Side-chain changes in an antibody against a molybdopterin synthase subunit

The target was the bacterial molybdopterin synthase sulfur carrier subunit.

Target sequence: MKLRILFFASLRDASGVGEKQMDVEPGQSVADLWQGVSAGFEQLPAKVLCAVNQEYVDNDYLLQEGDIEVAFFPPVTGG

Starting antibody Fv, numbered sequentially along each chain: VH: QVQLVQSGAEVKKPGASVKVSCKAFGYDFTDRWMHWVRQAPGQGLEWVGWIFPLVGVTNYAQKFQGRVTMTRDTSISTAYMELSRLRSDDTAVYYCARIGRKTNRVSIWGQGTMVTVSS VL: DIQMTQSPSSVSASVGDRVTIACRASESIDKGVNWYQQRPGKAPQLLIYAASNLQSGVPSRFSGSGSGTDFTLTINSLQPEDFATYYCQQVYTTPYTFGGGTKLEIK

Structure prediction before any mutation:
């Protein structure tokens, strides 16, 4: 399935991109997706906030057929 | 059970500002994007922007950039849209809405707030 | 910005008729289209999401189709409550632009 990957705030600044498209298999977690898309960028954090189709999800959310957009945001301080 | 309730109608003079509120009921306000859409009398729908209440990140249509500010207060599950330097062509009904791309749970609209800008 | 060109701008039809409304996107938006019904004085109500999926509680006489740039909303066997204005909206990328609307009037 094709996904739009959105990078917000410091993630956009560090990656140099605000948006990219990828083909992704259903059943992959958003955490796995983040690991894949962030692998080439040393300055990106290992954990991020995620939303799928404009709904907040936990990092263990499994991507489903028909998901079309994943947004990543920097983690809140602390935690 | 899920609903969005907006503040009442406003009459403003050109050059003033207006702030419309939208209170969410029946769901976790911080988990979903809130959109703002307007409709001038007898005209079509126009997307203004969105806010993600959990983080407070916004996105505005270019036409409104610099005049619109979207905020929220998560303690009372309320989103706000403020439009400054009002003109007569800002006269419209302003809606808050959950707008989605995939699930049927995303289709909730507020009742609308009429904002009239006249001298 | 992605422009949504909706046609026709108005249509006059009778109860029982089949009506088709079209939207064309200025660039490919995959299936990122919502369709709305708006009655006078009311907020829009979602009919169709992701181009072809019927919103819960919407009658089966409504259907949507298309992918890429060309989309249609079809109403089979028009009912009196279907006389309203209909809008498409692209929800693929911001700004989430609407079509110009189609006013469906009783003949």
């Amino acid at each position: 399935m094709k996904l739009r990957i959105l990078f917000f705030a410091s993630l956009r600044d560090a990656s140099g991109v605000g948006e990219k498209q990828m083909d992704v298999e259903p059943g992959q977690s958003v955490a796995d997706l983040w690991q894949g898309v962030s692998a080439g960028f040393e300055q990106l954090p290992a954990k991020v906030l995620c939303a799928v189709n404009q709904e907040y999800v936990d990092n263990d959310y499994l991507l489903q057929e028909g998901d079309i957009e994943v947004a990543f945001f920097p983690p809140v301080t602390g935690g | 059970q899920v609903q969005l309730v907006q503040s009442g109608a406003e009459v403003k003079k050109p050059g003033a500002s207006v702030k419309v509120s939208c209170k969410a009921f029946g769901y976790d306000f911080t988990d979903r994007w809130m959109h703002w859409v307007r409709q001038a009398p007898g005209q079509g729908l126009e997307w203004v922007g969105w806010i993600f209440p959990l983080v407070g990140v916004t996105n505005y249509a270019q036409k409104f950039q610099g005049r619109v500010t979207m905020t929220r207060d998560t303690s009372i599950s309320t989103a706000y849209m403020e439009l400054s330097r009002l003109r007569s062509d800002d006269t419209a009904v302003y809606y808050c809405a959950r707008i989605g791309r995939k699930t049927n749970r995303v289709s909730i609209w507020g009742q609308g707030t009429m904002v009239t800008v006249s001298s | 910005d992605i422009q949504m060109t909706q046609s026709p701008s108005s249509v006059s039809a009778s109860v029982g008729d089949r009506v088709t409304i079209a939207c064309r996107a200025s660039e490919s938006i995959d299936k990122g289209v919502n369709w709305y019904q708006q009655r006078p004085g009311k907020a829009p109500q979602l009919l169709i999401y992701a181009a072809s999926n019927l919103q819960s509680g919407v009658p089966s006489r409504f259907s949507g189709s298309g992918s890429g740039t060309d989309f249609t909303l079809t109403i089979n066997s028009l009912q009196p409550e279907d006389f309203a204005t209909y809008y498409c909206q692209q929800v693929y990328t911001t700004p989430y632009t609407f079509g110009g609307g189609t006013k469906l009037e009783i003949k």

Every structure and binding effect described here was predicted by computer, not measured.

The first trial changed heavy-chain phenylalanine 52 to isoleucine in CDR-H2, and the variant came out behind the starting design in the prediction. Phe52 had rested against the target's Tyr56 and Phe73, whereas the isoleucine variant could not be placed reliably on the target. A smaller, branched side chain was probably a poor substitute for a flat ring beside these aromatics. The starting design remained the baseline.

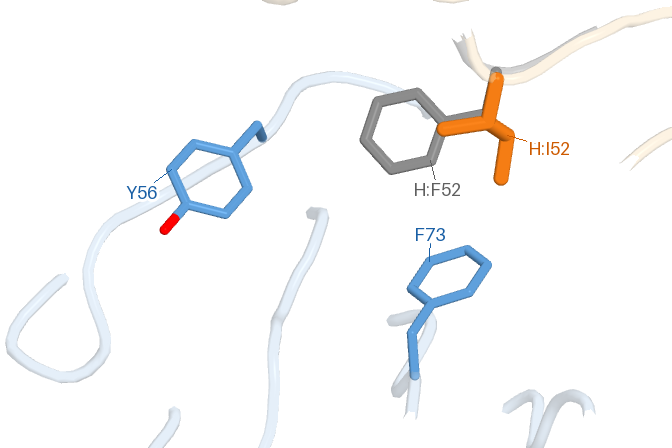
Heavy-chain phenylalanine 52 (gray) to isoleucine (orange), overlaid on the earlier pose, with the target's Tyr56 and Phe73 in blue. Throughout, dashed lines are the polar contacts of just the one model drawn; only those that persist from model to model count as bonds in the text.

Changing heavy-chain tryptophan 33 to tyrosine in CDR-H1 had a large positive predicted effect. Both residues packed against the target's Ala51, Gln54 and Phe73 and formed a backbone-to-backbone hydrogen bond with Gln54. The difference appeared nearby, where heavy-chain Phe52 now also reached the target's Ala51. The smaller ring may have let the surfaces settle closer together. This variant became the baseline.

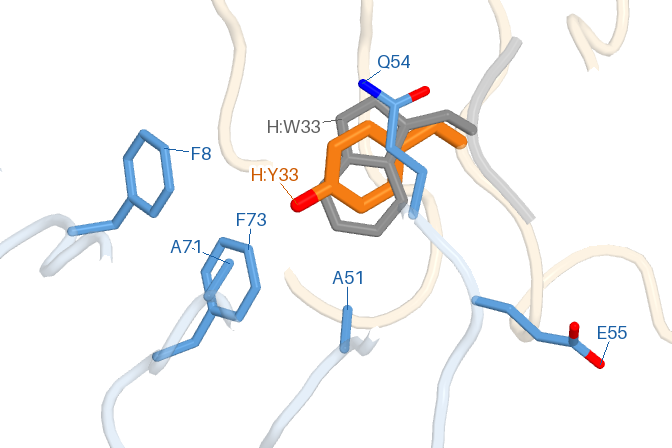
Heavy-chain tryptophan 33 to tyrosine, with target residues including Ala51, Gln54 and Phe73.

With heavy-chain tryptophan 50 changed to alanine in CDR-H2, the antibody was expected to be a much weaker binder. Trp50 had lain against the target's Phe8, and without it no dependable binding arrangement emerged. Alanine's methyl group presumably left a gap where the broad ring had been, and the change was dropped.

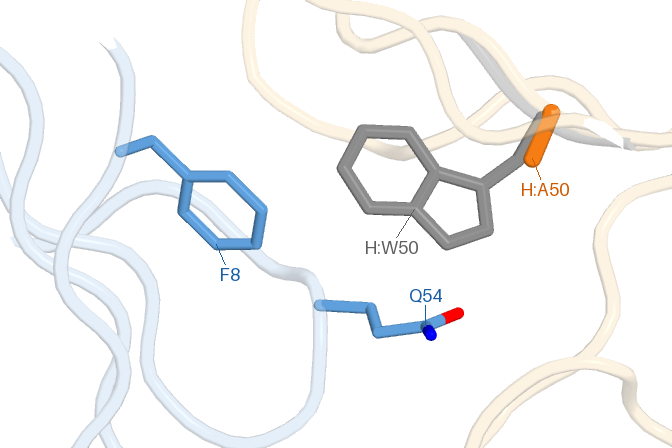
Heavy-chain tryptophan 50 to alanine, overlaid on the earlier pose beside the target's Phe8 and Gln54.

In CDR-H3, changing heavy-chain arginine 105 to proline left the prediction about level. Arg105 had formed a salt bridge with the target's Glu55, while proline made no consistent contact. Heavy-chain Arg101 also lost its packing against the target's Glu69. These interactions apparently contributed little, as is common for charged groups that water can solvate instead. The baseline kept its arginine.

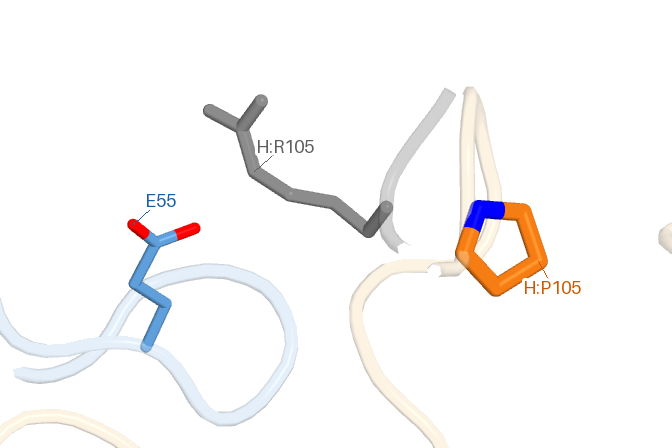
Heavy-chain arginine 105 to proline, with the target's Glu55.

Heavy-chain tryptophan 50 to aspartate came out far behind in the prediction and was set aside. As with alanine, the model could not settle on a bound position. A short, charged side chain is an unlikely partner for the target's Phe8, and the two trials together suggested a need for a large hydrophobic surface here.

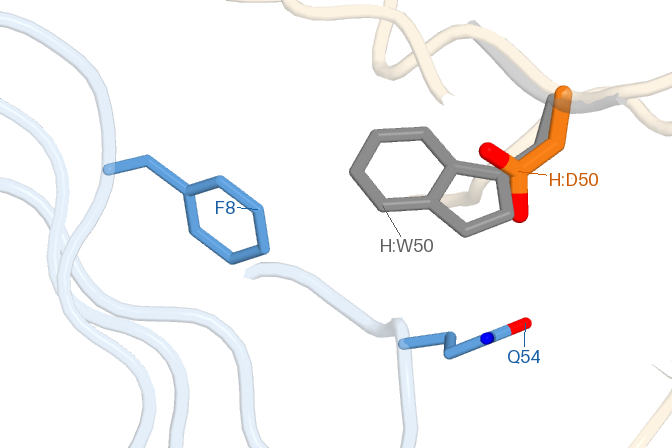
Heavy-chain tryptophan 50 to aspartate, superimposed on the earlier pose with the target's Phe8 and Gln54.

The next trial changed heavy-chain phenylalanine 52 to methionine, and the predicted effect was strongly negative. In the baseline, Phe52 touched the target's Ala51, Tyr56 and Phe73, but the variant gave no trustworthy complex to compare. Since methionine and isoleucine are both hydrophobic, the ring's shape seemed to matter as well as its oiliness. Phe52 stayed.

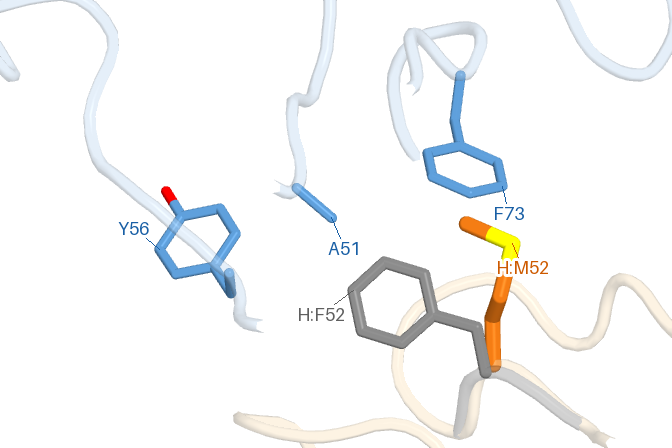
Heavy-chain phenylalanine 52 to methionine, overlaid on the earlier pose with the target's Ala51, Tyr56 and Phe73.

Changing heavy-chain arginine 105 to histidine had an essentially neutral predicted effect. The salt bridge to the target's Glu55 gave way to a hydrogen bond, and the histidine packed against both Glu55 and Asn53. Meanwhile, heavy-chain Lys102 lost its contact with the target's Gly66. Alongside the proline result, this suggested a tolerant position, and the baseline was unchanged.

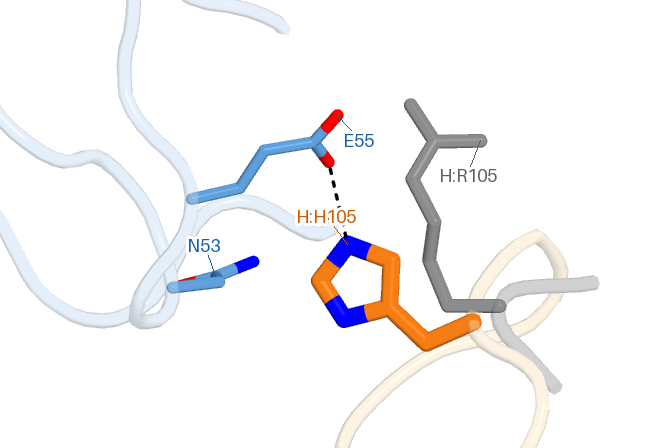
Heavy-chain arginine 105 to histidine, with the target's Asn53 and Glu55.

A change of heavy-chain tyrosine 33 to leucine was expected to give a far weaker binder. Tyr33 had fitted against the target's Ala51, Gln54 and Phe73, and with leucine the antibody's placement became uncertain. Leucine has the same backbone groups for hydrogen bonding, so the likelier cause was the missing aromatic ring. Tyrosine was retained.

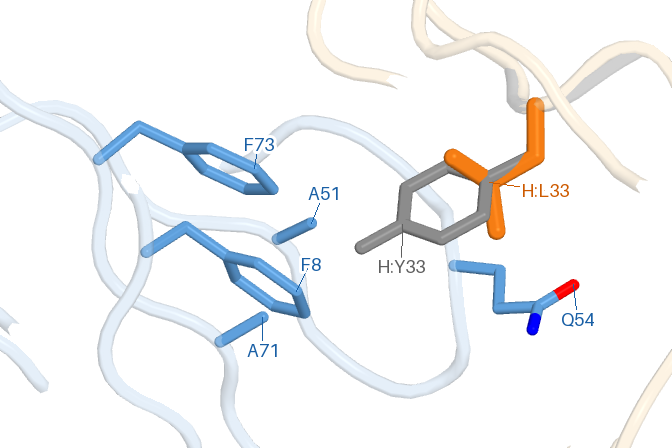
Heavy-chain tyrosine 33 to leucine, superimposed on the earlier pose among target residues including Ala51, Gln54 and Phe73.

Light-chain tyrosine 92 to asparagine, in CDR-L3, roughly tied with the baseline in the prediction and was not adopted. The tyrosine's packing against the target's Arg4 and its hydrogen bond to Gln21 both disappeared, while the backbone hydrogen bond to Arg4 survived. Unlike the heavy-chain rings tested so far, this one appeared dispensable.

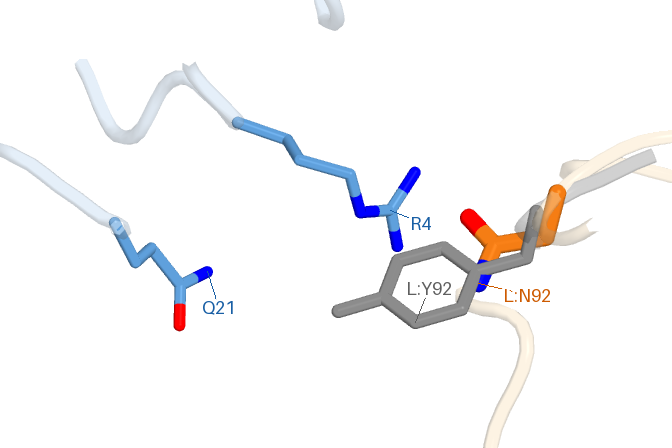
Light-chain tyrosine 92 to asparagine, with the target's Arg4 and Gln21.

Changing heavy-chain lysine 102 to histidine in CDR-H3 made little difference to the prediction. Lysine had touched the target's Gly66 and formed a salt bridge with Asp67. Histidine instead hydrogen-bonded to the Gly66 backbone, and light-chain Tyr92 lost its bond to the target's Gln21. Either the exchange balanced out or these contacts counted for little. The change was not carried forward.

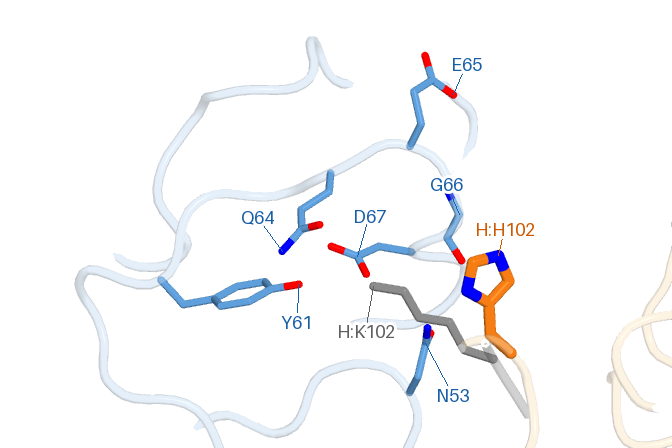
Heavy-chain lysine 102 to histidine, with target residues including Asn53, Gly66 and Asp67.

When heavy-chain aspartate 31 was changed to histidine in CDR-H1, the variant came out ahead in the prediction and became the baseline. The contacts did not explain why, since both residues leaned on the target's Tyr56 and shared a backbone-to-backbone hydrogen bond with it. Histidine's ring may have suited the tyrosine better, or removing a negative charge near the target's Glu55 may have helped.

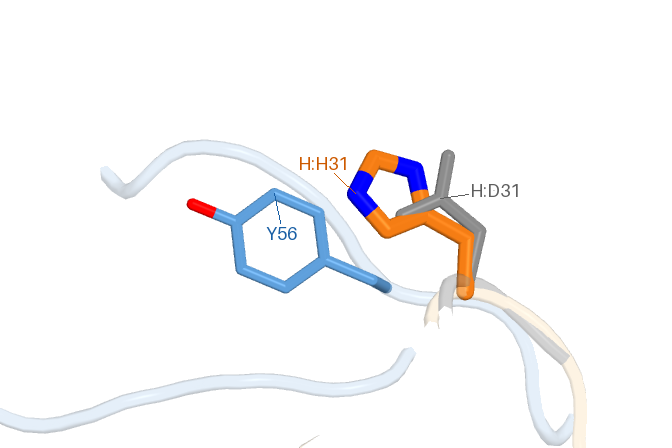
Heavy-chain aspartate 31 to histidine, with the target's Tyr56.

One position along, heavy-chain arginine 32 to tyrosine produced no appreciable predicted effect. In this baseline, arginine simply packed against the target's Glu55, and tyrosine did the same. A positive charge therefore seemed unnecessary here despite the acidic neighbor. Arg32 remained in place.

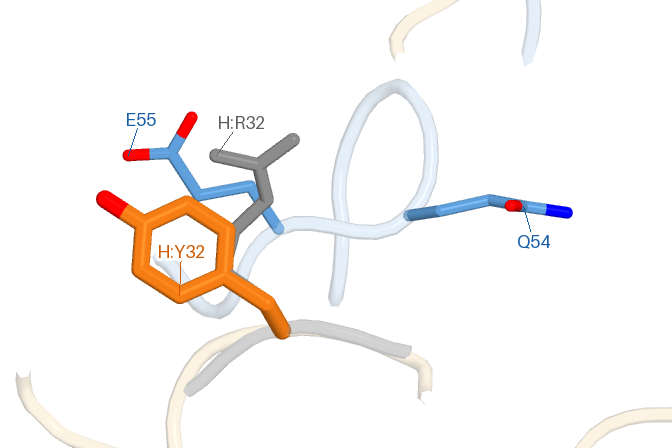
Heavy-chain arginine 32 to tyrosine, with the target's Gln54 and Glu55.

Changing heavy-chain valine 55 to tryptophan in CDR-H2 put the design far behind in the prediction. Valine had touched only the target's Phe73. Tryptophan also reached Leu49, Pro74 and Val76 and hydrogen-bonded to the Pro74 backbone. However, heavy-chain Tyr33 lost its packing with the target's Ala51 and Phe73, and heavy-chain Phe52 lost touch with Ala51 too. The bulky ring probably propped the central surfaces apart, costing more than its own contacts added. Valine was kept.

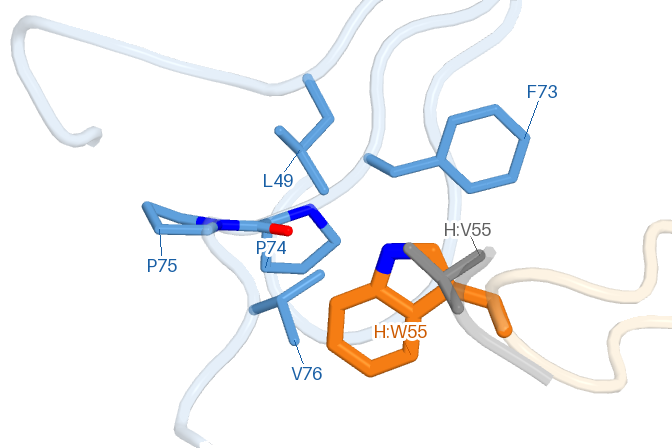
Heavy-chain valine 55 to tryptophan, with the target's Leu49, Phe73, Pro74, Pro75 and Val76.

For heavy-chain tyrosine 33 to valine, the predicted effect was large and negative. Valine preserved the backbone hydrogen bond and packing with the target's Gln54 but no longer reached Ala51 or Phe73. A new contact between heavy-chain Lys102 and the target's Ile68 did not compensate. This supported the idea that position 33 needed a ring spanning the hydrophobic patch, and the baseline stood.

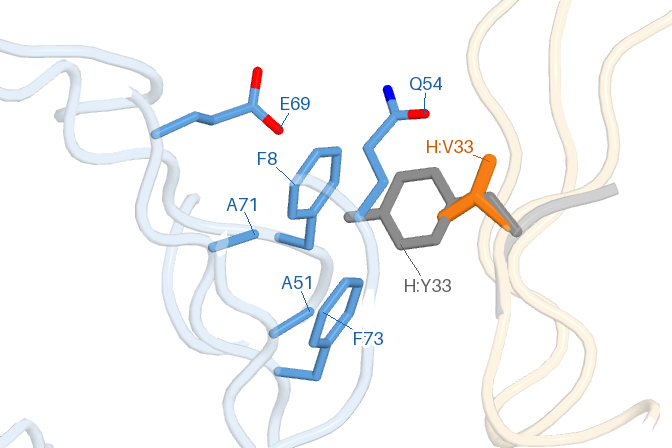
Heavy-chain tyrosine 33 to valine, with target residues including Ala51, Gln54 and Phe73.

With light-chain tyrosine 96 changed to histidine in CDR-L3, the antibody was expected to bind about as well as before. Each residue hydrogen-bonded to the target's Gln54, so one polar ring could apparently stand in for the other. The baseline retained tyrosine.

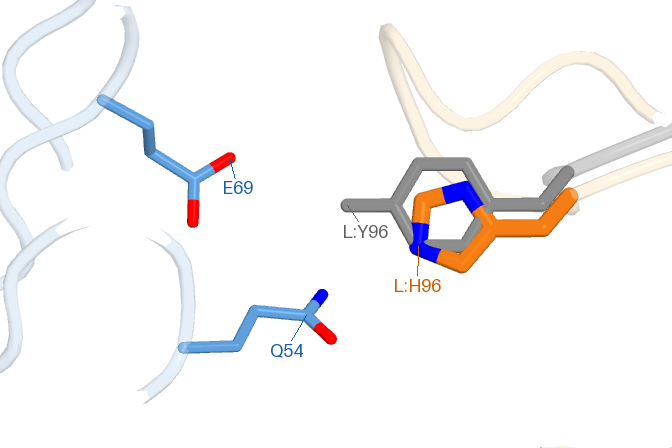
Light-chain tyrosine 96 to histidine, with the target's Gln54 and Glu69.

Changing heavy-chain lysine 102 to glycine gave what was expected to be a stronger binder. Lysine had rested against the target's Gly66, whereas glycine only grazed Asn53, Gly66 and Ile68. Next door, however, heavy-chain Thr103 gained a hydrogen bond to the target's Asn53, along with packing and a backbone-to-backbone hydrogen bond with Gly66. Glycine's small size and flexibility may have allowed a loop shape that neither lysine nor histidine favored. This became the baseline.

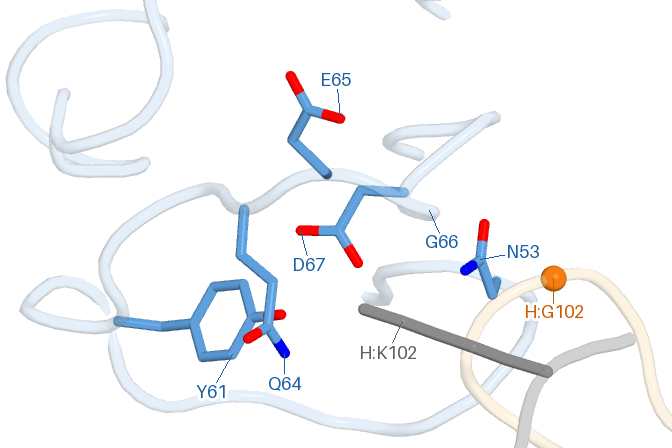
Heavy-chain lysine 102 to glycine, with target residues including Asn53, Gly66 and Asp67.

Changing heavy-chain histidine 31 back to aspartate had a negative predicted effect, so histidine stayed. The packing and backbone hydrogen bond with the target's Tyr56 were again unchanged and offered no explanation. Still, the preference for histidine had now held with either lysine or glycine at heavy-chain position 102.

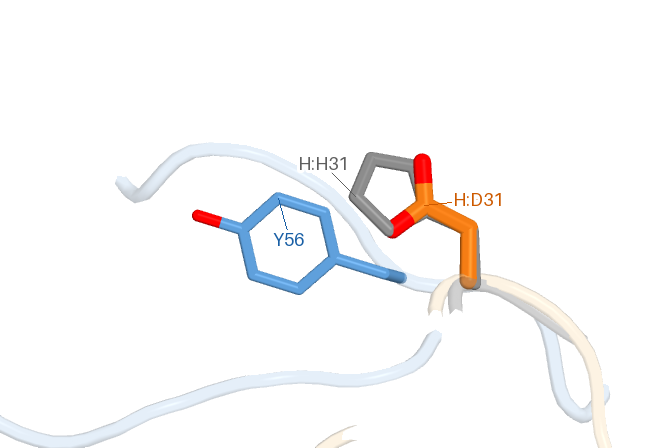
Heavy-chain histidine 31 to aspartate, with the target's Tyr56.

The best design overall carried three heavy-chain changes: aspartate 31 to histidine, tryptophan 33 to tyrosine and lysine 102 to glycine. It came out far ahead of the starting design in the prediction, and its interface was modelled with confidence.

Its sequence: VH: QVQLVQSGAEVKKPGASVKVSCKAFGYDFTHRYMHWVRQAPGQGLEWVGWIFPLVGVTNYAQKFQGRVTMTRDTSISTAYMELSRLRSDDTAVYYCARIGRGTNRVSIWGQGTMVTVSS VL: DIQMTQSPSSVSASVGDRVTIACRASESIDKGVNWYQQRPGKAPQLLIYAASNLQSGVPSRFSGSGSGTDFTLTINSLQPEDFATYYCQQVYTTPYTFGGGTKLEIK

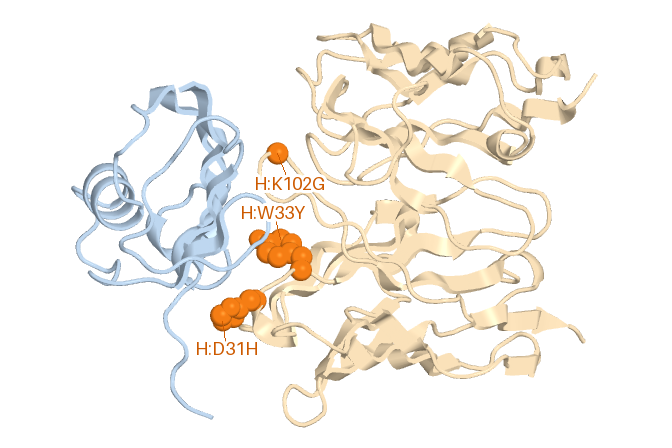
The whole final complex, with the target in pale blue, the antibody in pale orange and the side chains that differ from the start as orange spheres.

Above all, the predictions favored well-fitted aromatic rings against the target's Phe8, Ala51, Tyr56 and Phe73. On the heavy chain, that meant tyrosine at 33, tryptophan at 50 and phenylalanine at 52, with Leu54, Val55 and Val57 packing alongside. They also favored histidine over aspartate at heavy-chain 31, and glycine at heavy-chain 102, which appeared to help the neighboring Thr103 bond with the target's Asn53 and Gly66.

Heavy-chain positions 32 and 105 and light-chain position 92 tolerated the replacements tried, and light-chain 96 accepted another hydrogen-bonding ring facing the target's Gln54. Heavy-chain His35, Arg101 and Asn104 and light-chain Thr93 also made polar contacts, though their importance went untested. The predictions argued against replacing the central heavy-chain rings with the aliphatic or acidic side chains tried, and against a bulky residue at heavy-chain 55 that gained contacts of its own at the expense of theirs.